A minibinder against the 12 kDa extrinsic protein of photosystem II

The chemical problem at this site is how to grip a surface made largely of loops. The target, the eukaryotic PS II complex 12 kDa extrinsic protein, offers prolines and other hydrophobic side chains, interspersed with charges and exposed backbone groups. A binder has to cover the greasy parts without leaving polar atoms buried and unpaired.

Target: MKMALSTVTTFLLARASSALMRFERPLQPQTAAPHYAAAPHYAAAVAEPELVKEADIDESLFVDEAAALARSTFPLSADEMITLSKRFISSRGGLGADPALLAESFVFEGPVVGPLDKQAFVDAIGSVDFDKAFPDFQGEFYGFHVDPFDLNRVWYTARGRGTNTGPLPPFAPQATGKQLVNPPQVCSLTFDKSGLVTRYTIGYVVDRQVGTTGGLGGLYGVLYAIGRPLPFPEARPWRKSPQYALFQAVGGALQALLG

Starting design, 78 residues: MENEEESFKVLTDEQFEMFSEMLEELYEELYEEYGYIDASFAAHNAFFFLLGKYEGKTLEEIREVLDKEVEEYFKKRE

Backbone model:
């Protein structure tokens, strides 16, 4: 079920007590990775680096996102909506998607299933006990920004990782010890004027070769990672068709003959 | 009480295999009748509705839920 898949992002938030403490602390260094840690910028009324010139950029190709946001008549600011997005993700003790945060017009959408209404979505997210299966789960949410075309919509990226150290009702009776490493998924939340969520999209995986889920998002990715994949074609990793595999073999043989 | 005929809370390995076979059969029946796209959406939506409703049911009862949700899926779209 795609709604079950979409609730995996919600389930990733289910690491509330442990994840909240770790999430707050490790994320403060946010970037652990200063690739350029020398601090000469203090010296610096630094001249701009000559390497990066605007001369080769056709600005007509790009949206002026700041101008788009400045023209917004939506009553919530970008910062307010990003805060509400983080509240949504943090809700239900880190499970996310507290029904009280959903508008009555709420719709859930994913790549295979949707639109699903509020009641159907709420029923599904209540049925899978993700935090029992992954009590150490570390949520990894980043890249929050407002859509310059739909000024009441926030986009973000979700990853996340944990180890399967408990059962996953109803699918798995015992821990497997296997690692769950989610690929990046592009997610979004759309808000009404009062700050309730009217639309929630998840499950759109990028970089299908990253992580342990076979490129799957959501519940199907979790089940694949712990060795309990469902039989639906969409619940299993993408596979090359026999026709494509033959095409590649012919191309490789031709290249070998010519080379 | 981990047997095929009893209500379940968490599937044993054997129950998961039986559940998986049941889902595969459902998908193949739908594919035969409706084609890939409609079978996929119907099966995924029926599975989704099952997620909130499986507790206390036998595998036979679960299949009945799935069959009903598939029927409802197609009725709503006709």
């Amino acid at each position: 079920m795609k709604m079950a898949l979409s609730t995996v992002t919600t389930f990733l938030l289910a690491r509330a007590s442990s994840a909240l403490m770790r999430f707050e602390r490790p994320l403060q260094p946010q970037t652990a990775a200063p690739h350029y840690a020398a601090a000469p910028h203090y010296a610096a009324a630094v001249a701009e680096p000559e390497l990066v010139k605007e001369a080769d950029i056709d600005e007509s190709l790009f949206v002026d996102e700041a101008a788009a946001l400045a023209r917004s008549t939506f009553p919530l600011s970008a910062d307010e909506m990003i805060t509400l997005s983080k509240r949504f993700i943090s809700s239900r003790g880190g499970l996310g998607a507290d029904p009280a945060l959903l508008a009555e017009s709420f719709v859930f959408e994913g790549p295979v299933v949707g639109p699903l209404d509020k009641q159907a979505f709420v029923d599904a997210i209540g049925s899978v006990d993700f935090d029992k299966a992954f009590p150490d789960f570390q949520g990894e949410f980043y890249g929050f920004h407002v859509d310059p075309f739909d000024l009441n919509r926030v986009w973000y990226t979700a990853r996340g990782r944990g180890t399967n150290t408990g059962p996953l009702p109803p699918f798995a009776p015992q821990a497997t010890g296997k690692q769950l490493v989610n690929p990046p998924q592009v997610c979004s939340l759309t808000f009404d004027k009062s700050g309730l969520v009217t639309r929630y999209t998840i499950g759109y995986v990028v970089d299908r070769q990253v992580g342990t889920t076979g490129g799957l998002g959501g519940l199907y990715g979790v089940l694949y990672a712990i060795g309990r994949p469902l039989p639906f074609p969409e619940a299993r990793p993408w596979r090359k068709s026999p026709q494509y595999a033959l095409f590649q073999a012919v191309g490789g043989a031709l290249q070998a003959l010519l080379g | 009480m981990e047997n095929e005929e009893e209500s379940f809370k968490v599937l044993t390995d054997e129950q998961f295999e039986m559940f998986s076979e049941m889902l595969e059969e459902l998908y193949e029946e739908l594919y035969e009748e409706y084609g890939y796209i409609d079978a996929s959406f119907a099966a995924h939506n029926a599975f989704f509705f099952l997620l909130g409703k499986y507790e206390g049911k036998t595998l036979e009862e679960i299949r009945e839920v799935l069959d009903k949700e598939v029927e409802e899926y197609f009725k709503k779209r006709e």

The binder meets this surface with two helices and the loops flanking them. All structures and effects on binding here are computed, so they are presumably reasonable guesses, but none is a measurement. Each trial is made on the best design so far and compared with it.

1. When F to Y at position 16 is introduced, the predicted complex is far weaker. In the binder's first helix, F16 lies against target R228 and L230, and with tyrosine there the binder finds no reliable placement. The added hydroxyl may have neither room nor a partner.

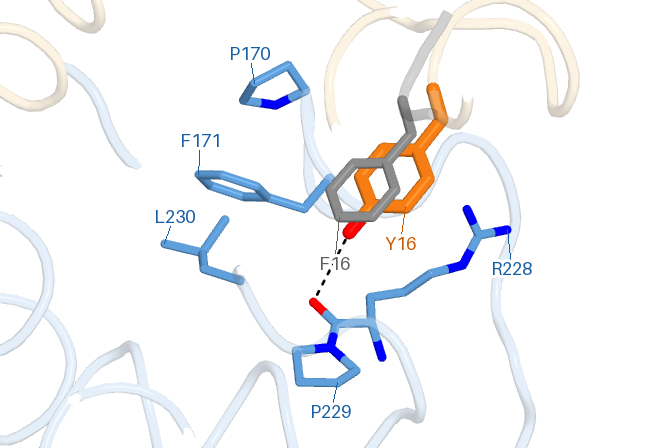
F to Y at position 16 near target F171, R228 and L230, with the old side chain gray, the new one orange and the target blue. Dashes in these pictures mark polar contacts in a single prediction; the text follows the consensus of the predictions, so the two can differ.

2. Carrying F to K at position 48, the binder probably binds far more weakly. F48, in its second helix, rests on target L116, whereas the lysine variant has no well-defined docking. A charged side chain is presumably a poor cover for that leucine.

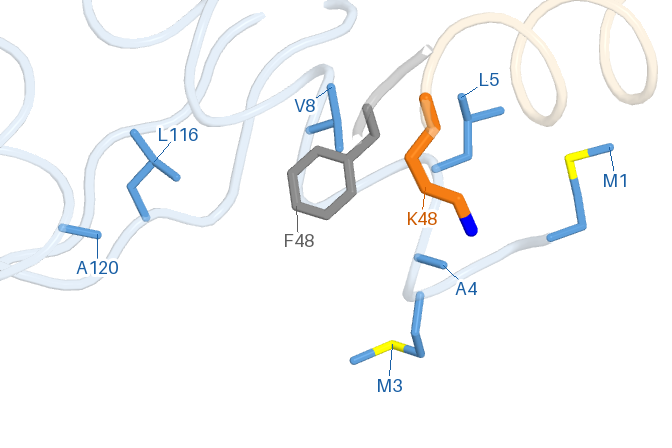
F to K at position 48, near target L116 and A120.

3. If we make F to M at position 41, F to V at 48, L to I at 51 and Y to D at 54, predicted binding is severely compromised. The original residues touch target V112, L116, F171 and P170 respectively, and the last two also hydrogen-bond to target S127. Three rings go at once and the docking becomes uncertain, but no single replacement can be blamed.

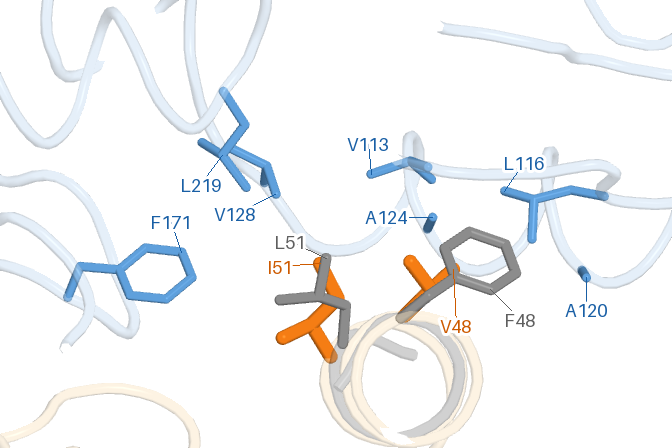
L to I at position 51 and F to V at 48, among target L116, A124, F171 and L219.

4. Consider Y to R at position 54. The predicted affinity is greatly lowered. From the loop after the binder's second helix, Y54 leans on target P170 and hydrogen-bonds to the backbone of S127. Arginine gives no dependable complex, perhaps because a flexible cation cannot stand in for a ring against proline.

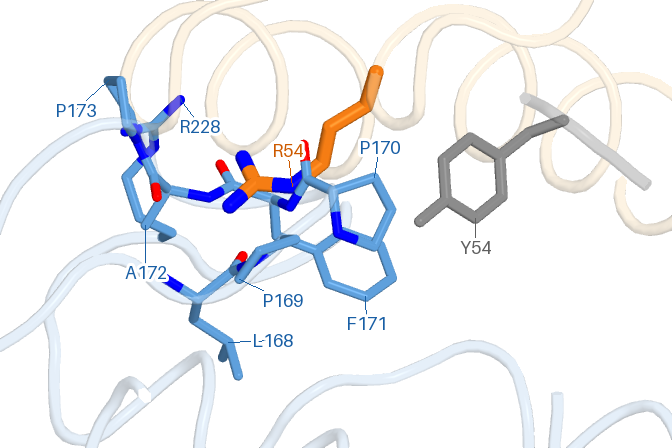
Y to R at position 54, overlaid on the earlier pose, near target P169, P170 and F171.

5. I'd call F to I at position 16 a heavy loss for predicted binding. The fit against target R228 and L230 gives way to an unsettled complex. Since tyrosine also fares badly, I infer that the position needs phenylalanine's flat, nonpolar shape, and that hydrophobicity alone is insufficient.

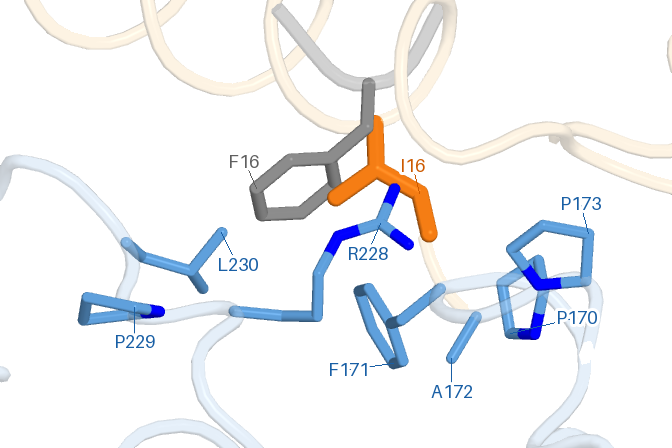
F to I at position 16, overlaid on the earlier pose, beside target R228 and L230.

6. When K to R at position 9, A to F at 46, F to I at 48 and F to Y at 49 come together, the modelled complex is much weaker. Binder K9 only grazes target P170 and A46 has no lasting contact, while F48 and F49 cover target L116 and A120. The variant docks unreliably, and the four effects cannot be separated.

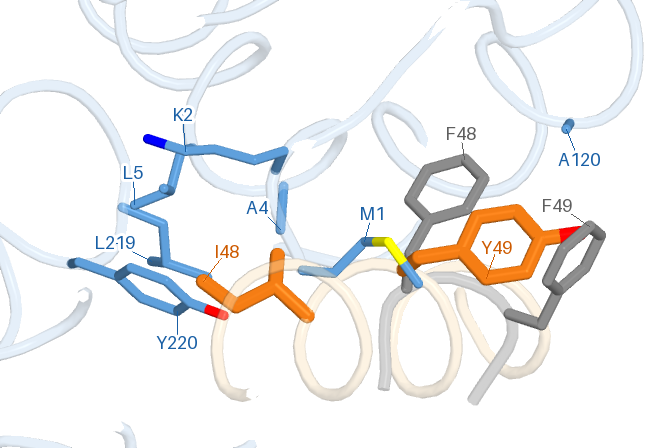
F to I at position 48 and F to Y at 49, overlaid on the earlier pose, near target A120, L219 and Y220.

7. Carrying Y to F at position 54, the binder is probably a much stronger one. The ring stays on target P170 but gives up the hydrogen bond to S127. Elsewhere, binder L11 gains a backbone hydrogen bond to target R228, and binder S20 meets target P231. The ring seems to be what counts, and shedding the hydroxyl may let the binder seat better. This becomes the best design so far.

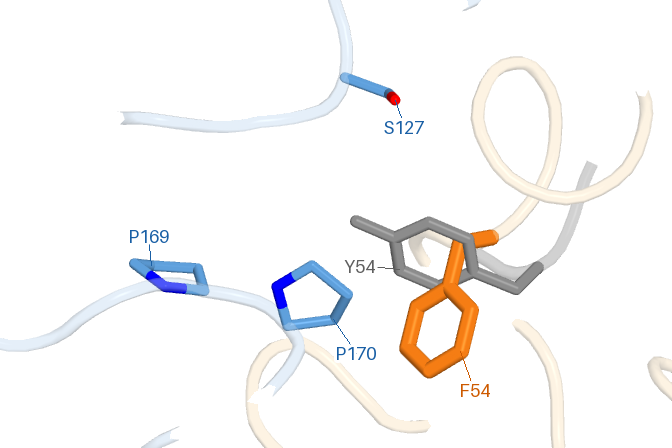
Y to F at position 54, beside target S127, P169 and P170.

8. If we make D to F at position 13, binding is expected to be compromised. D13, in the binder's first helix, forms a salt bridge with target R228. Phenylalanine lies against R228 and P173 instead, and the contacts just gained by binder L11 and S20 disappear. The added packing apparently does not repay the lost charge pair.

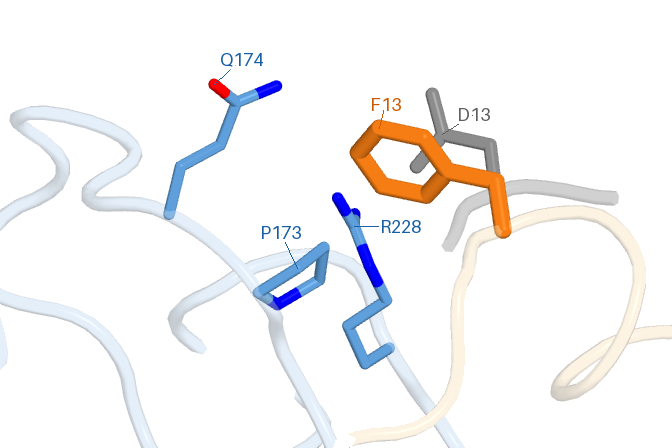
D to F at position 13, near target P173 and R228.

9. Consider H to I at position 44. The computed affinity falls steeply. H44, in the binder's second helix, touches target Y220 and F232 and hydrogen-bonds to Y220. Isoleucine cannot make that bond, which may be why no convincing complex emerges.

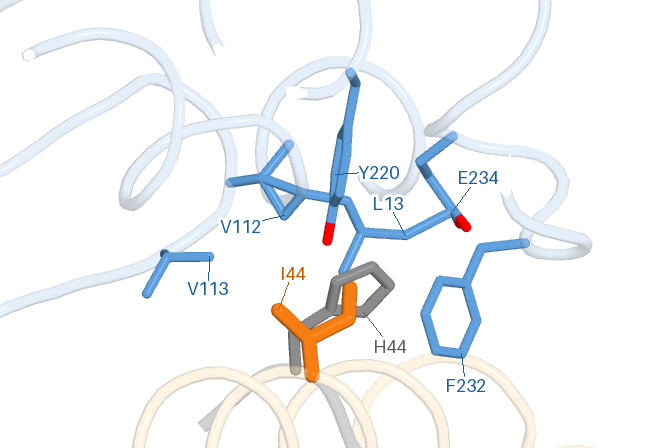
H to I at position 44, overlaid on the earlier pose, among target Y220, F232 and E234.

10. I'd call G to K at position 52 a large setback for predicted binding. G52, late in the binder's second helix, just brushes target D123, A124 and S127. Lysine might seem a partner for D123, yet the docking loses definition, possibly for lack of room.

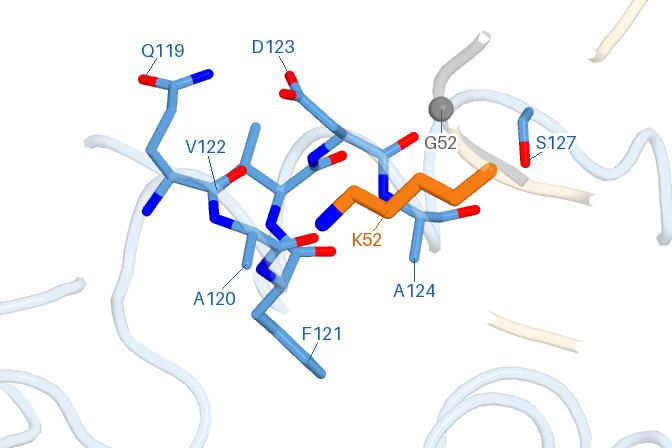
G to K at position 52, overlaid on the earlier pose, facing target D123, A124 and S127.

11. When V to N at position 10, F to Y at 16, S to T at 20 and F to K at 48 are introduced, the predicted complex is far weaker. Binder V10 normally sits on target P169, A172 and P173, and S20 on P231, but this variant has no trustworthy placement. The replacements at 16 and 48 each fared badly alone, so we learn little about the other two.

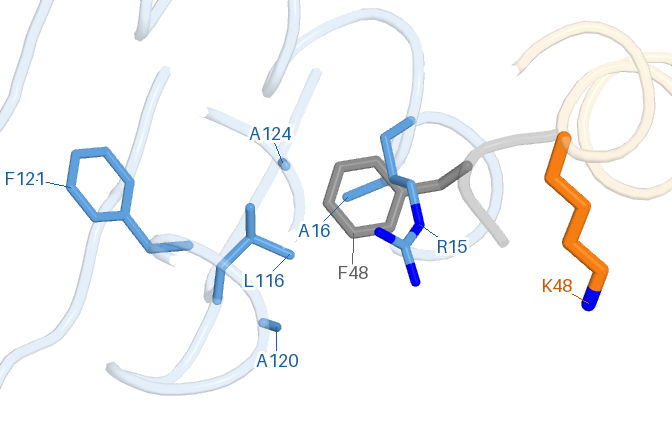
F to K at position 48, near target L116, A120 and A124.

12. Carrying F to Y at position 47, the binder is probably far weaker. F47, in its second helix, contacts target F171 and L230, and tyrosine keeps both while adding L219 and F232. However, binder V10 loses target A172, and binder L11 loses its bond to R228. I suspect that a hydroxyl is costly in such hydrophobic surroundings, despite the wider contact.

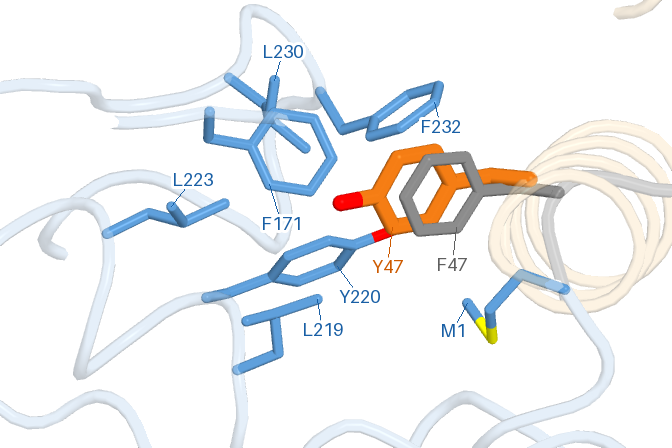
F to Y at position 47, among target F171, L219, L230 and F232.

13. If we make G to N at position 52, predicted binding suffers badly. The glycine's light touch on target D123, A124 and S127 gives way to an uncertain docking. With lysine and asparagine both disfavored, the simplest inference is that the binder passes too close here for a sizeable side chain.

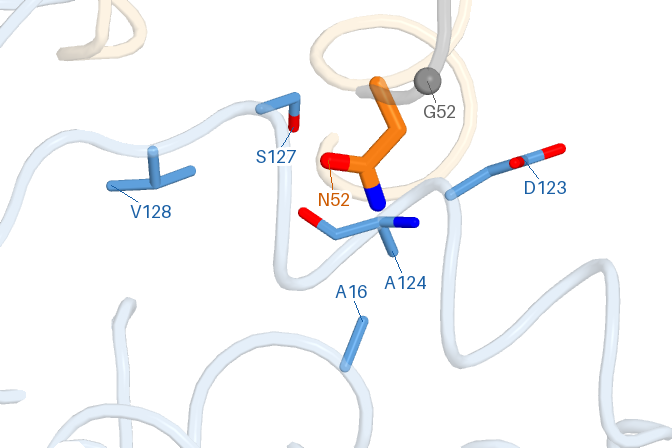
G to N at position 52, overlaid on the earlier pose, near target D123, A124 and S127.

14. Consider V to L at position 10, F to L at 16, L to A at 23 and F to T at 54. The expected affinity is greatly lowered, and no clear binding mode remains. Binder V10 and F54 cover the target loop around P170, while F16 and L23 cover the stretch from R228 to F232. Disturbing both patches may be too much, though the individual costs are unknown.

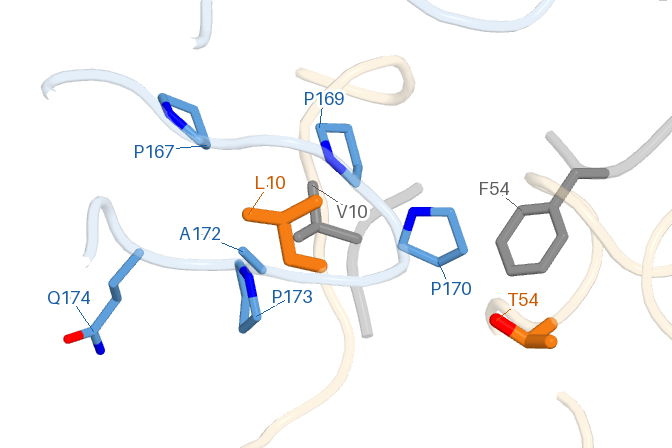
V to L at position 10 and F to T at 54, around target P169, P170 and P173.

15. I'd call L to M at position 11, M to I at 22, H to N at 44 and F to I at 49 a winning combination for predicted binding. Binder N44 keeps histidine's contacts, including the hydrogen bond to target Y220, and adds packing on V112 and a hydrogen bond to E234. M11 retains the backbone bond to target P170 but drops the one to R228. Position 22 still has no regular target contact, and 49 lets go of target A120. Binder F19 and L23 now reach target L230, and binder Y27 hydrogen-bonds to E234. Asparagine is an appealing explanation, but it is never tried alone. All four replacements carry forward.

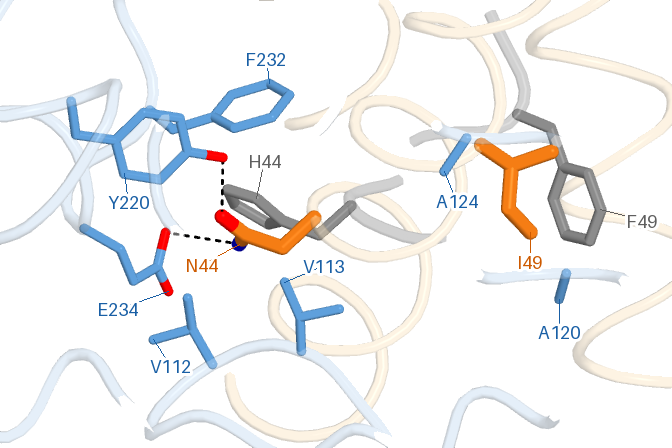
H to N at position 44 and F to I at 49, with target V112, A120, Y220 and E234.

16. When F to E at position 48 is introduced, the modelled complex is weaker. Binder F48 now rests on target V113 and Y220, and glutamate keeps only V113. Contacts also shift along the binder's first helix, where F19 trades target L230 for F171 and S20 leaves P231. As with lysine, a charge seems a poor substitute for the ring.

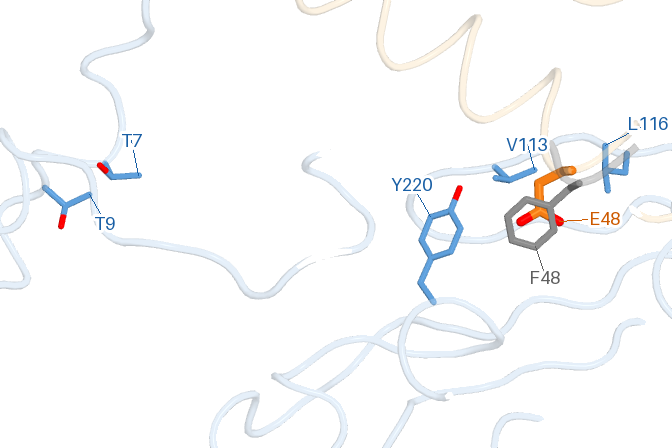
F to E at position 48, near target V113, L116 and Y220.

17. Carrying N to V at position 45, the binder probably binds far less well. N45, in its second helix, lies against target V113 and hydrogen-bonds to the backbone of G114. Valine yields no reliable complex, plausibly because it leaves that backbone group unpaired.

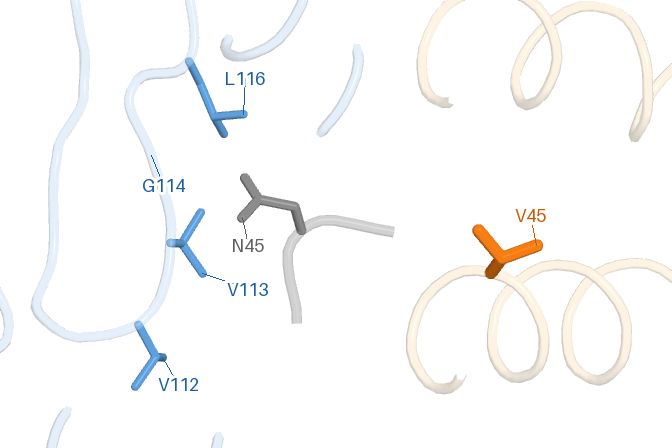
N to V at position 45, overlaid on the earlier pose, beside target V113 and G114.

18. If we make M to Y at position 11, F to W at 16, N to E at 45 and F to D at 54, predicted binding is severely compromised. The original residues supply bonds to the backbone of target P170 and G114, and rings on either side of the interface around target F171. The variant never settles convincingly. Positions 16, 45 and 54 have each proved sensitive, but the blame cannot be apportioned.

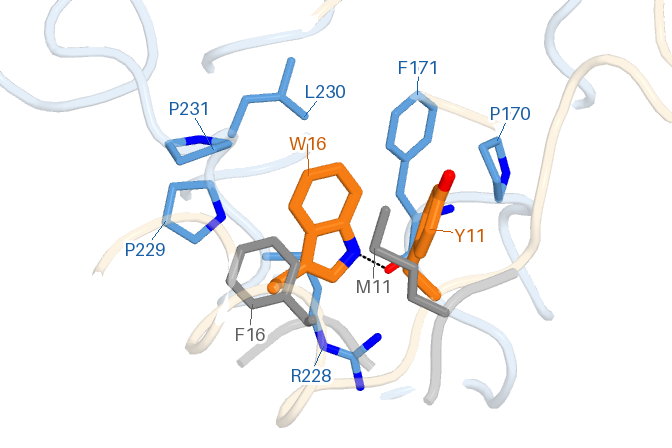
F to W at position 16 and M to Y at 11, near target P170, F171, R228 and L230.

The best design overall comes from trial 15. It carries Y to F at position 54, L to M at 11, M to I at 22, H to N at 44 and F to I at 49. Its interface is confidently modelled, and it is predicted to bind far better than the starting design.

Final design: MENEEESFKVMTDEQFEMFSEILEELYEELYEEYGYIDASFAANNAFFILLGKFEGKTLEEIREVLDKEVEEYFKKRE

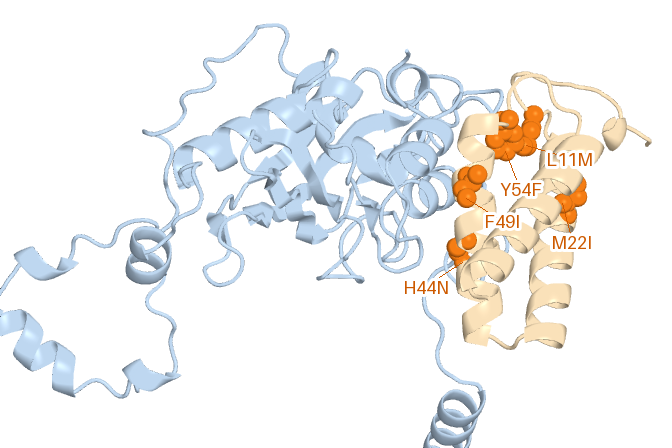
The final complex, with the target pale blue, the binder pale orange and the side chains that differ from the start as orange spheres.

For this target, the predictions favor phenylalanine at four binder positions: 16 against target F171, R228 and L230; 47 among F171, L219, Y220, L230 and F232; 48 on V113 and Y220; and 54 on P170 and F171. Binder V10, L23 and L51 extend this hydrophobic cover, though none is varied alone. The polar contacts worth keeping are aspartate at 13 for target R228, a hydrogen-bonding side chain such as asparagine at 44 for target Y220 and E234, and asparagine at 45 for the target's G114 backbone. Binder Y27, Y36 and S40 also hydrogen-bond to E234 in the final model, and glycine appears safest at 52. The predictions argue against hydroxyls on the rings at 16, 47 and 54, charges at 48 and 54, added bulk at 52, and hydrophobic replacements at 13, 44 and 45.